The target was a transcription factor, or possibly one domain of it, from an unclassified Tsarbombavirus. The site lay mainly on helices, with some adjoining loop. It combined a charged stretch (K28, R29, D32, K33, E37 and K40) with a more hydrophobic surface around L44, H47, L48 and M56, bordered by E55 and K59.

Target sequence: MAKTGWENYDLETEMSKCNTAQLLMLFKREDDKYSAECGKFVQLHAHLTDAGKAEMEAKCKSLDEGRQRIALRIAELLTKTK

The binder was an antibody Fv, starting from these chains: VH: EVQLQESGAELMKPGASVKISCKATGYTFTDYDIEWIKQRPGHSLEWIGEIDPSDGYTYYNEKVKGKVTFTADASSNTAYMQLSSLTSEDSAVYYCARDNGYLDYWGQGTTLTVSS VL: DIELTQSPATLSVTPGDSVSLSCRASQSVVILLHWYQQKSHESPRLLIKYAYILESGIPSRFSGSGSGTDFTLSINSVETEDFGVYFCQQDWDDVKTFGGGTKLDIK

Predicted structure:
Amino acid sequence: MAKTGWENYDLETEMSKCNTAQLLMLFKREDDKYSAECGKFVQLHAHLTDAGKAEMEAKCKSLDEGRQRIALRIAELLTKTK
Amino acid sequence: EVQLQESGAELMKPGASVKISCKATGYTFTDYDIEWIKQRPGHSLEWIGEIDPSDGYTYYNEKVKGKVTFTADASSNTAYMQLSSLTSEDSAVYYCARDNGYLDYWGQGTTLTVSS
Amino acid sequence: DIELTQSPATLSVTPGDSVSLSCRASQSVVILLHWYQQKSHESPRLLIKYAYILESGIPSRFSGSGSGTDFTLSINSVETEDFGVYFCQQDWDDVKTFGGGTKLDIK
């Protein structure tokens, strides 16, 4: 299976290097990516085979999970130091 | 309407640096990423990387990391690519292109020649 | 990186012939595969987006097909203005890649 740059240790590594402000920038980048890719999925949906729909849906879910992981990390930092 | 105008041809010596410009007209510059593509004579197209002009975010092909720097100036609607430590392998035509999910508009290309 | 393999490398034809150009991906790109034409001394031009959607202003003799890993660009009745190099490009991965090109030459 193809993996995006999101699916593995690369996200956790990037996040571990980030303070809260950098995590907000990382979240914005990944939220923009999520919106773009899911926009493509909606736009192209009628043109896709069942296999293509599954592949694009899986990519969208993976991006959404990455966004959520970044958001969780931000919340953890903000609640531990304030 | 949409047009990407690149800077003129460059003749450079090894070890120098060069900055290629790409001026956008006919659309809202900050709404689309700018992609940079290299083409050596008789070779295919090689993606170098991209810049988001709205916030300056860049993403580079790993093969060119440390060689290339992208910048963008929203006030002049111009994207820039700087190449450092030039070698003969950098001799190529360089294109900028607008990313709309596909590369719908391309600059005319900037020919870079690096010779001893 | 997703590798795109185009074949044949060169295709020699007479105007009026119909041709098909192949692009094969090393892994699925679904339909995020685009086709470009580059004529001698010019910039590439977008022909087909998302495997088969014709870009505005491109003649209807061009068509595309495929999904996943195998893609085809077809030209029905080649005209003299169609000679040049054709590239496929994938946008599934964050790292964009192009095929090696197919040169369409006059016989």

Heavy- and light-chain residues carry the prefixes H: and L:, and target residues have none. Numbering is sequential along each chain rather than by an antibody scheme. All binding outcomes were judged from predicted interfaces, so neither they nor the structures were measured.

In the starting model, CDR-H2 met K28 and R29, while the light chain covered the hydrophobic surface. L:V30 lay against G52, E55 and M56, L:I31 against L44 and L48, and L:W92 against E55, M56 and K59. Salt bridges joined H:D55 to K28, L:D91 to K40 and L:D94 to K33. This design was the initial running best.

Trial 1 combined H:G101T in CDR-H3 with L:L32A in CDR-L1, and the prediction was, in short, much worse. H:G101 had only grazed K40, whereas L:L32 had packed against M56. The variant could not be placed reliably, so its contacts were unknown. Alanine may have left a gap beside the methionine, or threonine may have strained a loop that suited glycine. Neither was kept.

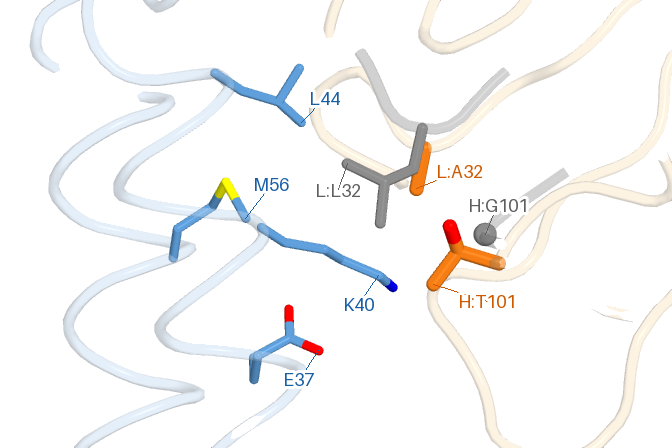
L:L32A and H:G101T near E37, K40, L44 and M56, with old side chains in gray, new ones in orange and target residues in blue. The close-ups each come from a single predicted structure, whose polar contacts are dashed; some don't hold up in repeat predictions, and the text doesn't count them.

Trial 2 paired L:S28Y in CDR-L1 with L:Y52Q in CDR-L2, and predicted binding dropped sharply. L:S28 had hydrogen-bonded to E55, and L:Y52 had packed on H47 while hydrogen-bonding to both its side chain and backbone. No dependable model of the complex emerged. A bulky ring in place of serine and the loss of the ring beside H47 were both possible causes.

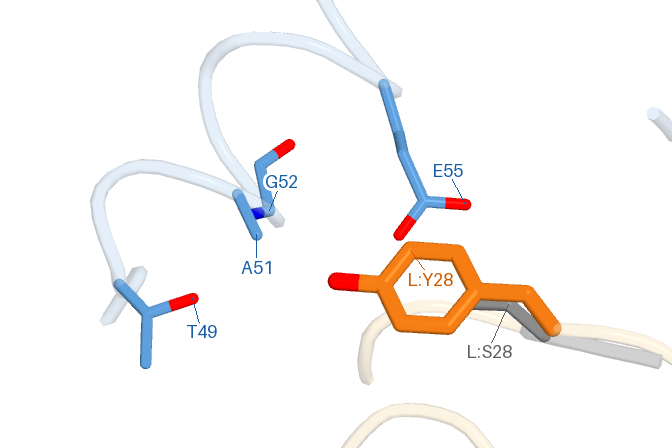
L:S28Y near T49, A51, G52 and E55, with the variant superimposed on the earlier design's pose.

For trial 3, H:Y57F in CDR-H2 with H:G101S, the model expected binding to hold. Phenylalanine retained the tyrosine's packing on R29 but lost its hydrogen bond, and serine, like glycine, scarcely reached K40. The tyrosine hydroxyl therefore seemed dispensable, and a small side chain acceptable at H:101. The running best was unchanged.

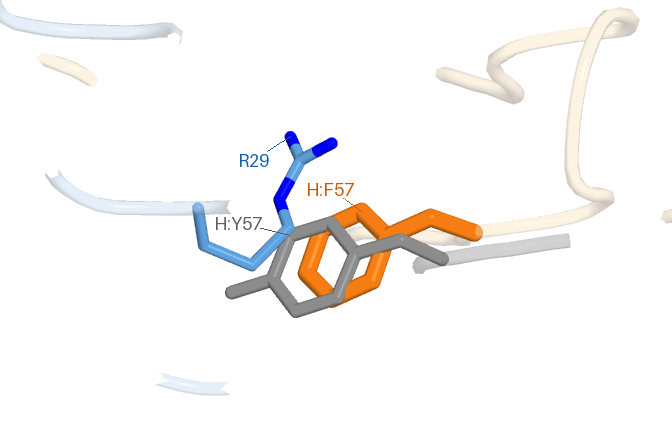
H:Y57F beside R29.

Trial 4, H:G101I with L:S28T, could be summed up as far worse in prediction. It altered the marginal K40 contact and the hydrogen-bond donor to E55, and left the binding pose uncertain. Threonine retains a hydroxyl, but both new residues branch close to the backbone. Since serine had been tolerated at H:101 while variants with threonine or isoleucine had not, crowding there was plausible, though accompanying replacements prevented a firm assignment.

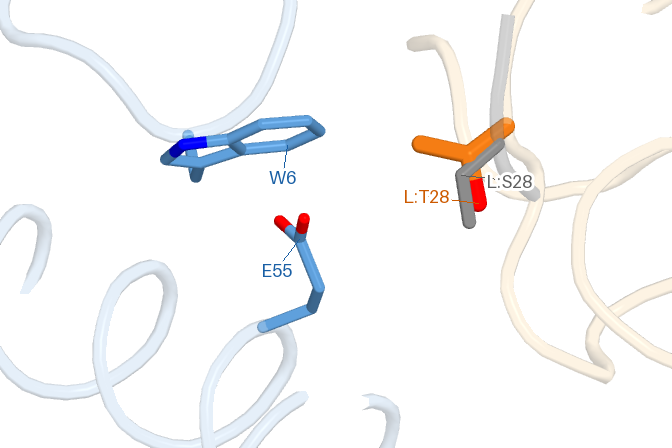
L:S28T near W6 and E55.

With H:Y57W alone, in trial 5, computed binding stayed about level. Tryptophan packed on R29 and also reached K3, but the hydrogen bond to R29 was gone. The position evidently had room for a larger ring without profiting from it, and the replacement was not retained.

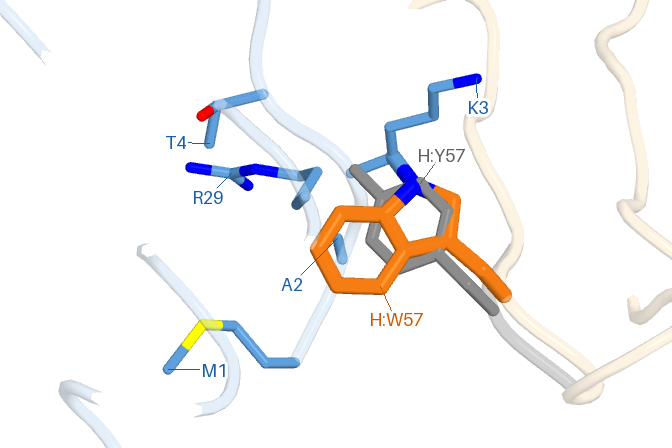
H:Y57W with M1, A2, K3, T4 and R29.

For trial 6, H:Y57H with L:L32G, the model expected binding to fall steeply. The original residues had contacted R29 and M56, respectively, and the variant had no trustworthy pose. Because H:57 had accepted other rings, suspicion fell more on the glycine, which removed the side chain facing M56 and could have loosened CDR-L1.

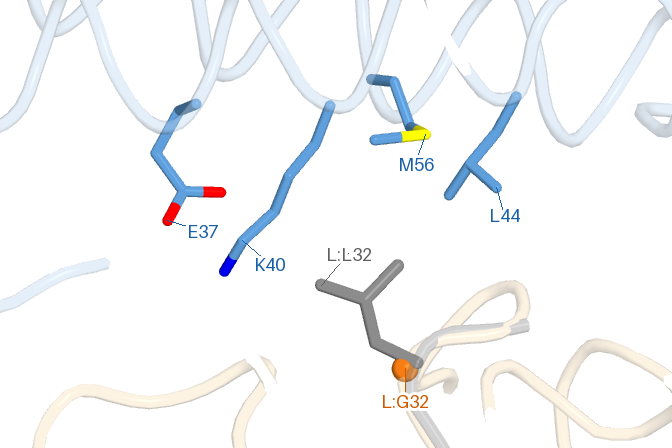
L:L32G near E37, K40, L44 and M56, with the variant overlaid on the earlier design's pose.

Trial 7 introduced the CDR-L2 neighbours L:Y52I and L:I53D, and the predicted verdict was much worse. L:Y52 had engaged H47, and L:I53 had lightly brushed L44. No convincing complex was obtained. Isoleucine may have fitted poorly against the histidine, while aspartate brought a charge near a hydrophobic surface, but the two effects could not be separated.

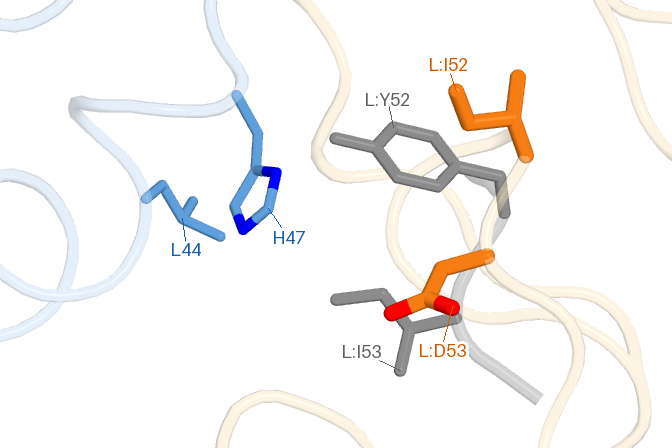
L:Y52I and L:I53D near L44 and H47.

In trial 8, the single CDR-L2 replacement L:Y50W sent predicted binding far down. The tyrosine had packed on L44, and with tryptophan the antibody could no longer be positioned with confidence. As aromatic character was preserved, the larger indole was probably the wrong shape for the space against this helix.

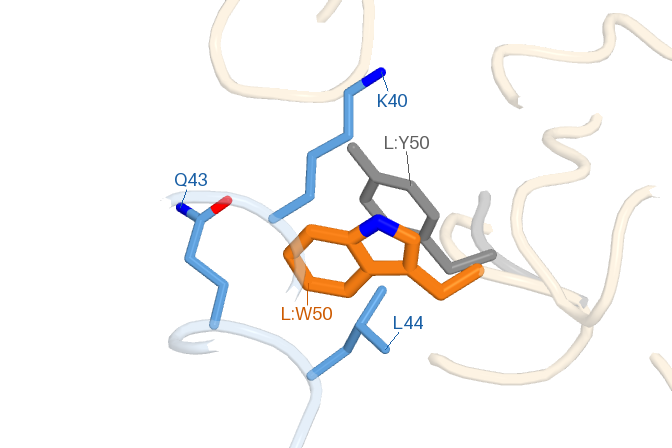
L:Y50W near K40, Q43 and L44.

For trial 9, H:Y57F with L:L32F, a large fall in binding was expected. The model offered no reliable arrangement to show what became of the R29 and M56 contacts. H:Y57F had been tolerated in trial 3, which made L:L32F the likelier cause. A rigid ring may not have fitted where leucine had met M56.

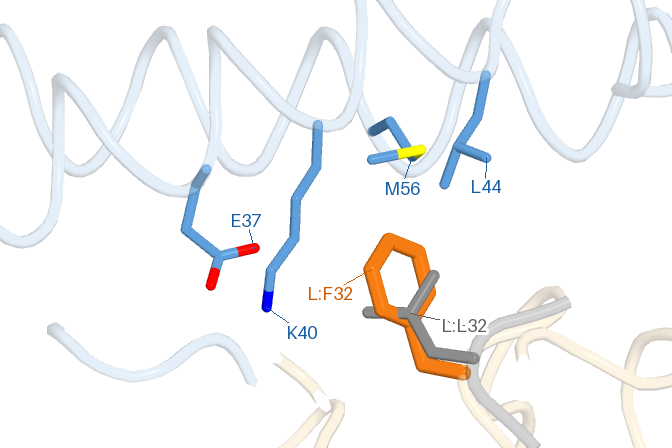
L:L32F near E37, K40, L44 and M56.

Trial 10 tested L:Y50R, and the computed outcome was, in brief, far worse. The pose was again unresolved. Arginine would have exchanged the ring on L44 for a flexible, positive side chain near K40. Together with trial 8, this suggested that both the size and the chemistry of tyrosine suited the position. The starting design remained the running best.

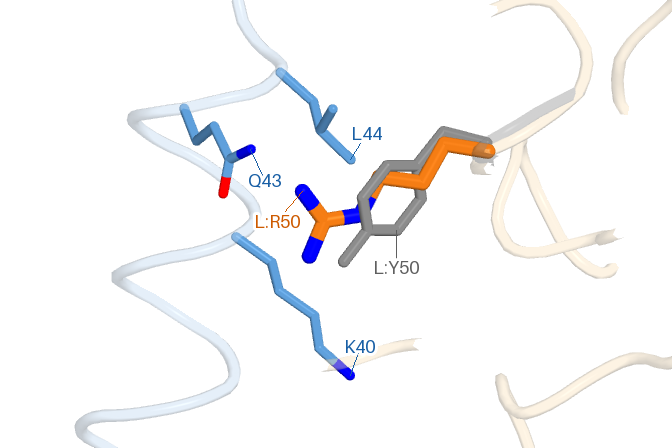
L:Y50R near K40, Q43 and L44, with the variant placed on the earlier design's pose.

With H:Y57R and L:Y52R, in trial 11, predicted binding stayed roughly where it was. H:R57 gave up the R29 contacts and formed a salt bridge with D32, but also approached the like-charged K28. L:R52 kept only the hydrogen bond to the H47 backbone. Elsewhere, L:I53 gained packing on H47 and L:W92 on T4. Gains and losses may have cancelled, and the pair was not adopted.

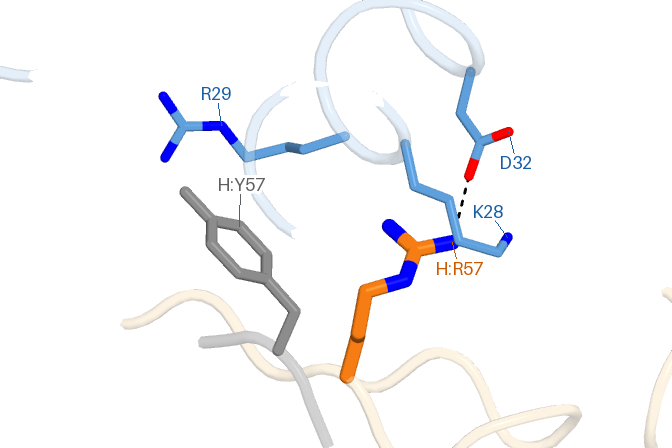
H:Y57R among K28, R29 and D32.

For trial 12, L:D94E in CDR-L3, the model expected little change in binding. Glutamate preserved the salt bridge to K33 and added packing on K3 and K33. The negative charge appeared to matter more than the length of the side chain, and aspartate was retained.

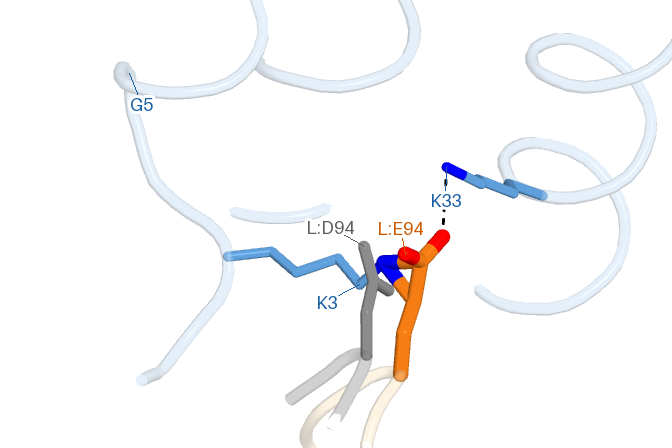
L:D94E with K3, G5 and K33.

Trial 13 tested L:Y52K, and the prediction was, in a word, better. Lysine still packed on H47 but made neither of the tyrosine's hydrogen bonds, and L:I53 now packed on H47 too. Those hydrogen bonds were evidently not essential. A slender, flexible side chain may have let the loop settle against the histidine, although the same L:I53 contact had appeared in trial 11 without net benefit, so the contacts did not fully explain the gain. This variant became the running best.

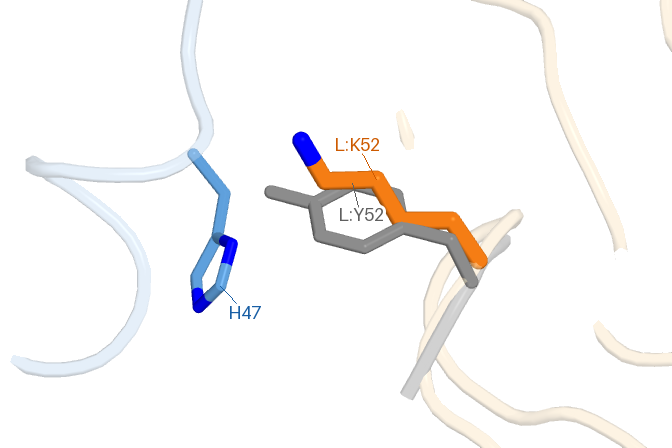
L:Y52K beside H47.

In trial 14, L:L32E and the CDR-L3 replacement L:D93S were added, and predicted binding went up. L:E32 lost the leucine's contact with M56 and instead packed on K40 and formed a salt bridge with it, despite lying near the acidic E37. Where L:D93 had barely reached W6, serine packed on it and hydrogen-bonded to N8, and L:V95 also gained contact with N8. Glutamate may have supplied an alternative anchor that alanine, glycine and phenylalanine could not, while serine may have let CDR-L3 approach the target's N-terminal loop. Neither could be credited alone, and both were carried forward.

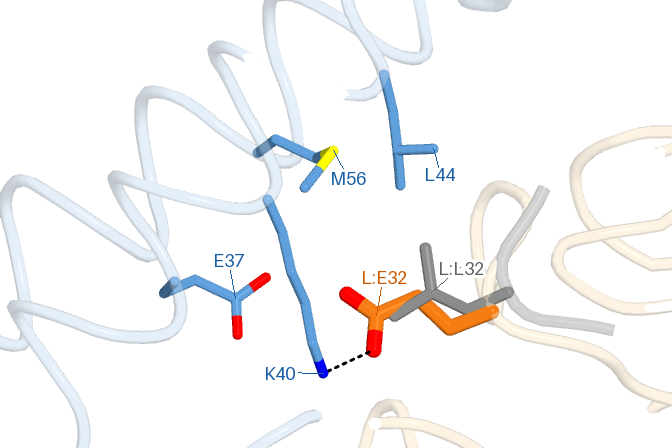
L:L32E near E37, K40, L44 and M56.

For trial 15, L:Q27H in CDR-L1, binding was expected to remain about the same. Histidine packed on G5 just as glutamine had. With no side chain on the glycine to engage, the exchange seemed to offer nothing new, and glutamine stayed.

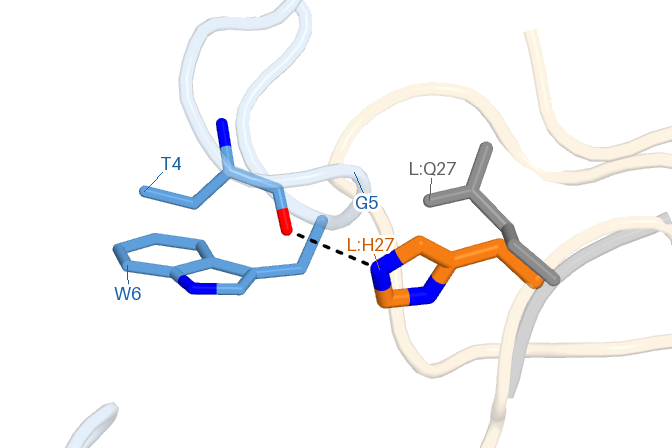
L:Q27H near T4, G5 and W6.

Trial 16 combined H:Y57Q and H:Y59Q in CDR-H2, and the predicted result was, in short, better. H:Q57 left the tyrosine's packing on R29 to lie against M25 and hydrogen-bond to its backbone. Position H:59 stayed peripheral, trading a faint contact with N8 for faint contacts with R29 and K33. In addition, H:S54 hydrogen-bonded to K28, H:D55 packed on K28, and L:D94 hydrogen-bonded to the N8 backbone. Exchanging two rings for narrower polar side chains may have seated the loop more closely, but their separate contributions were unknown. Both were kept.

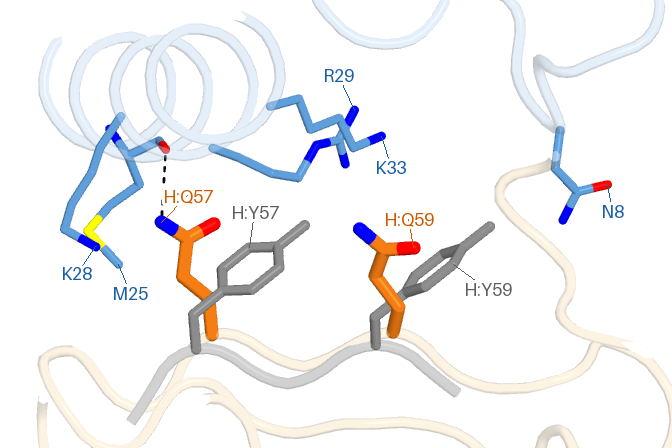
H:Y57Q and H:Y59Q with N8, M25, K28, R29 and K33.

The best design overall thus carried H:Y57Q, H:Y59Q, L:L32E, L:Y52K and L:D93S. It was predicted to bind far better than the start, with a confidently modelled interface.

Final sequences: VH: EVQLQESGAELMKPGASVKISCKATGYTFTDYDIEWIKQRPGHSLEWIGEIDPSDGQTQYNEKVKGKVTFTADASSNTAYMQLSSLTSEDSAVYYCARDNGYLDYWGQGTTLTVSS VL: DIELTQSPATLSVTPGDSVSLSCRASQSVVIELHWYQQKSHESPRLLIKYAKILESGIPSRFSGSGSGTDFTLSINSVETEDFGVYFCQQDWSDVKTFGGGTKLDIK

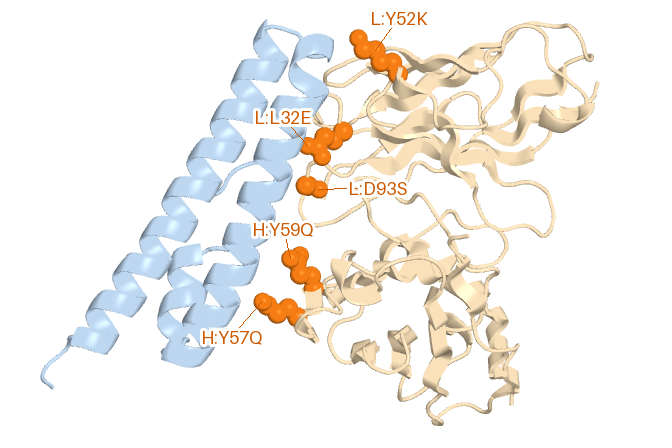
The whole final complex, with the target in pale blue, the binder in pale orange and side chains differing from the start as orange spheres.

Taken together, the predictions favored a binder that met the target's lysines with acidic side chains: H:D52 and H:D55 at K28, L:E32 and L:D91 at K40, and either aspartate or glutamate at L:94 for K33. The hydrophobic surface was covered by L:V30, L:I31, L:Y50 and L:W92. Of these, only L:Y50 was varied, and it accepted neither tryptophan nor arginine. Around this core, the favored design placed lysine at L:52 and isoleucine at L:53 against H47, small polar serines at L:28 and L:93 beside E55 and W6, and glutamines at H:57 and H:59, the former reaching M25. Other rings at H:57 or L:27 brought no predicted benefit. With less certainty, because these were tested only in pairs, the predictions argued against very small or aromatic residues at L:32, branched residues at H:101, threonine or tyrosine at L:28, glutamine or isoleucine at L:52, and aspartate at L:53.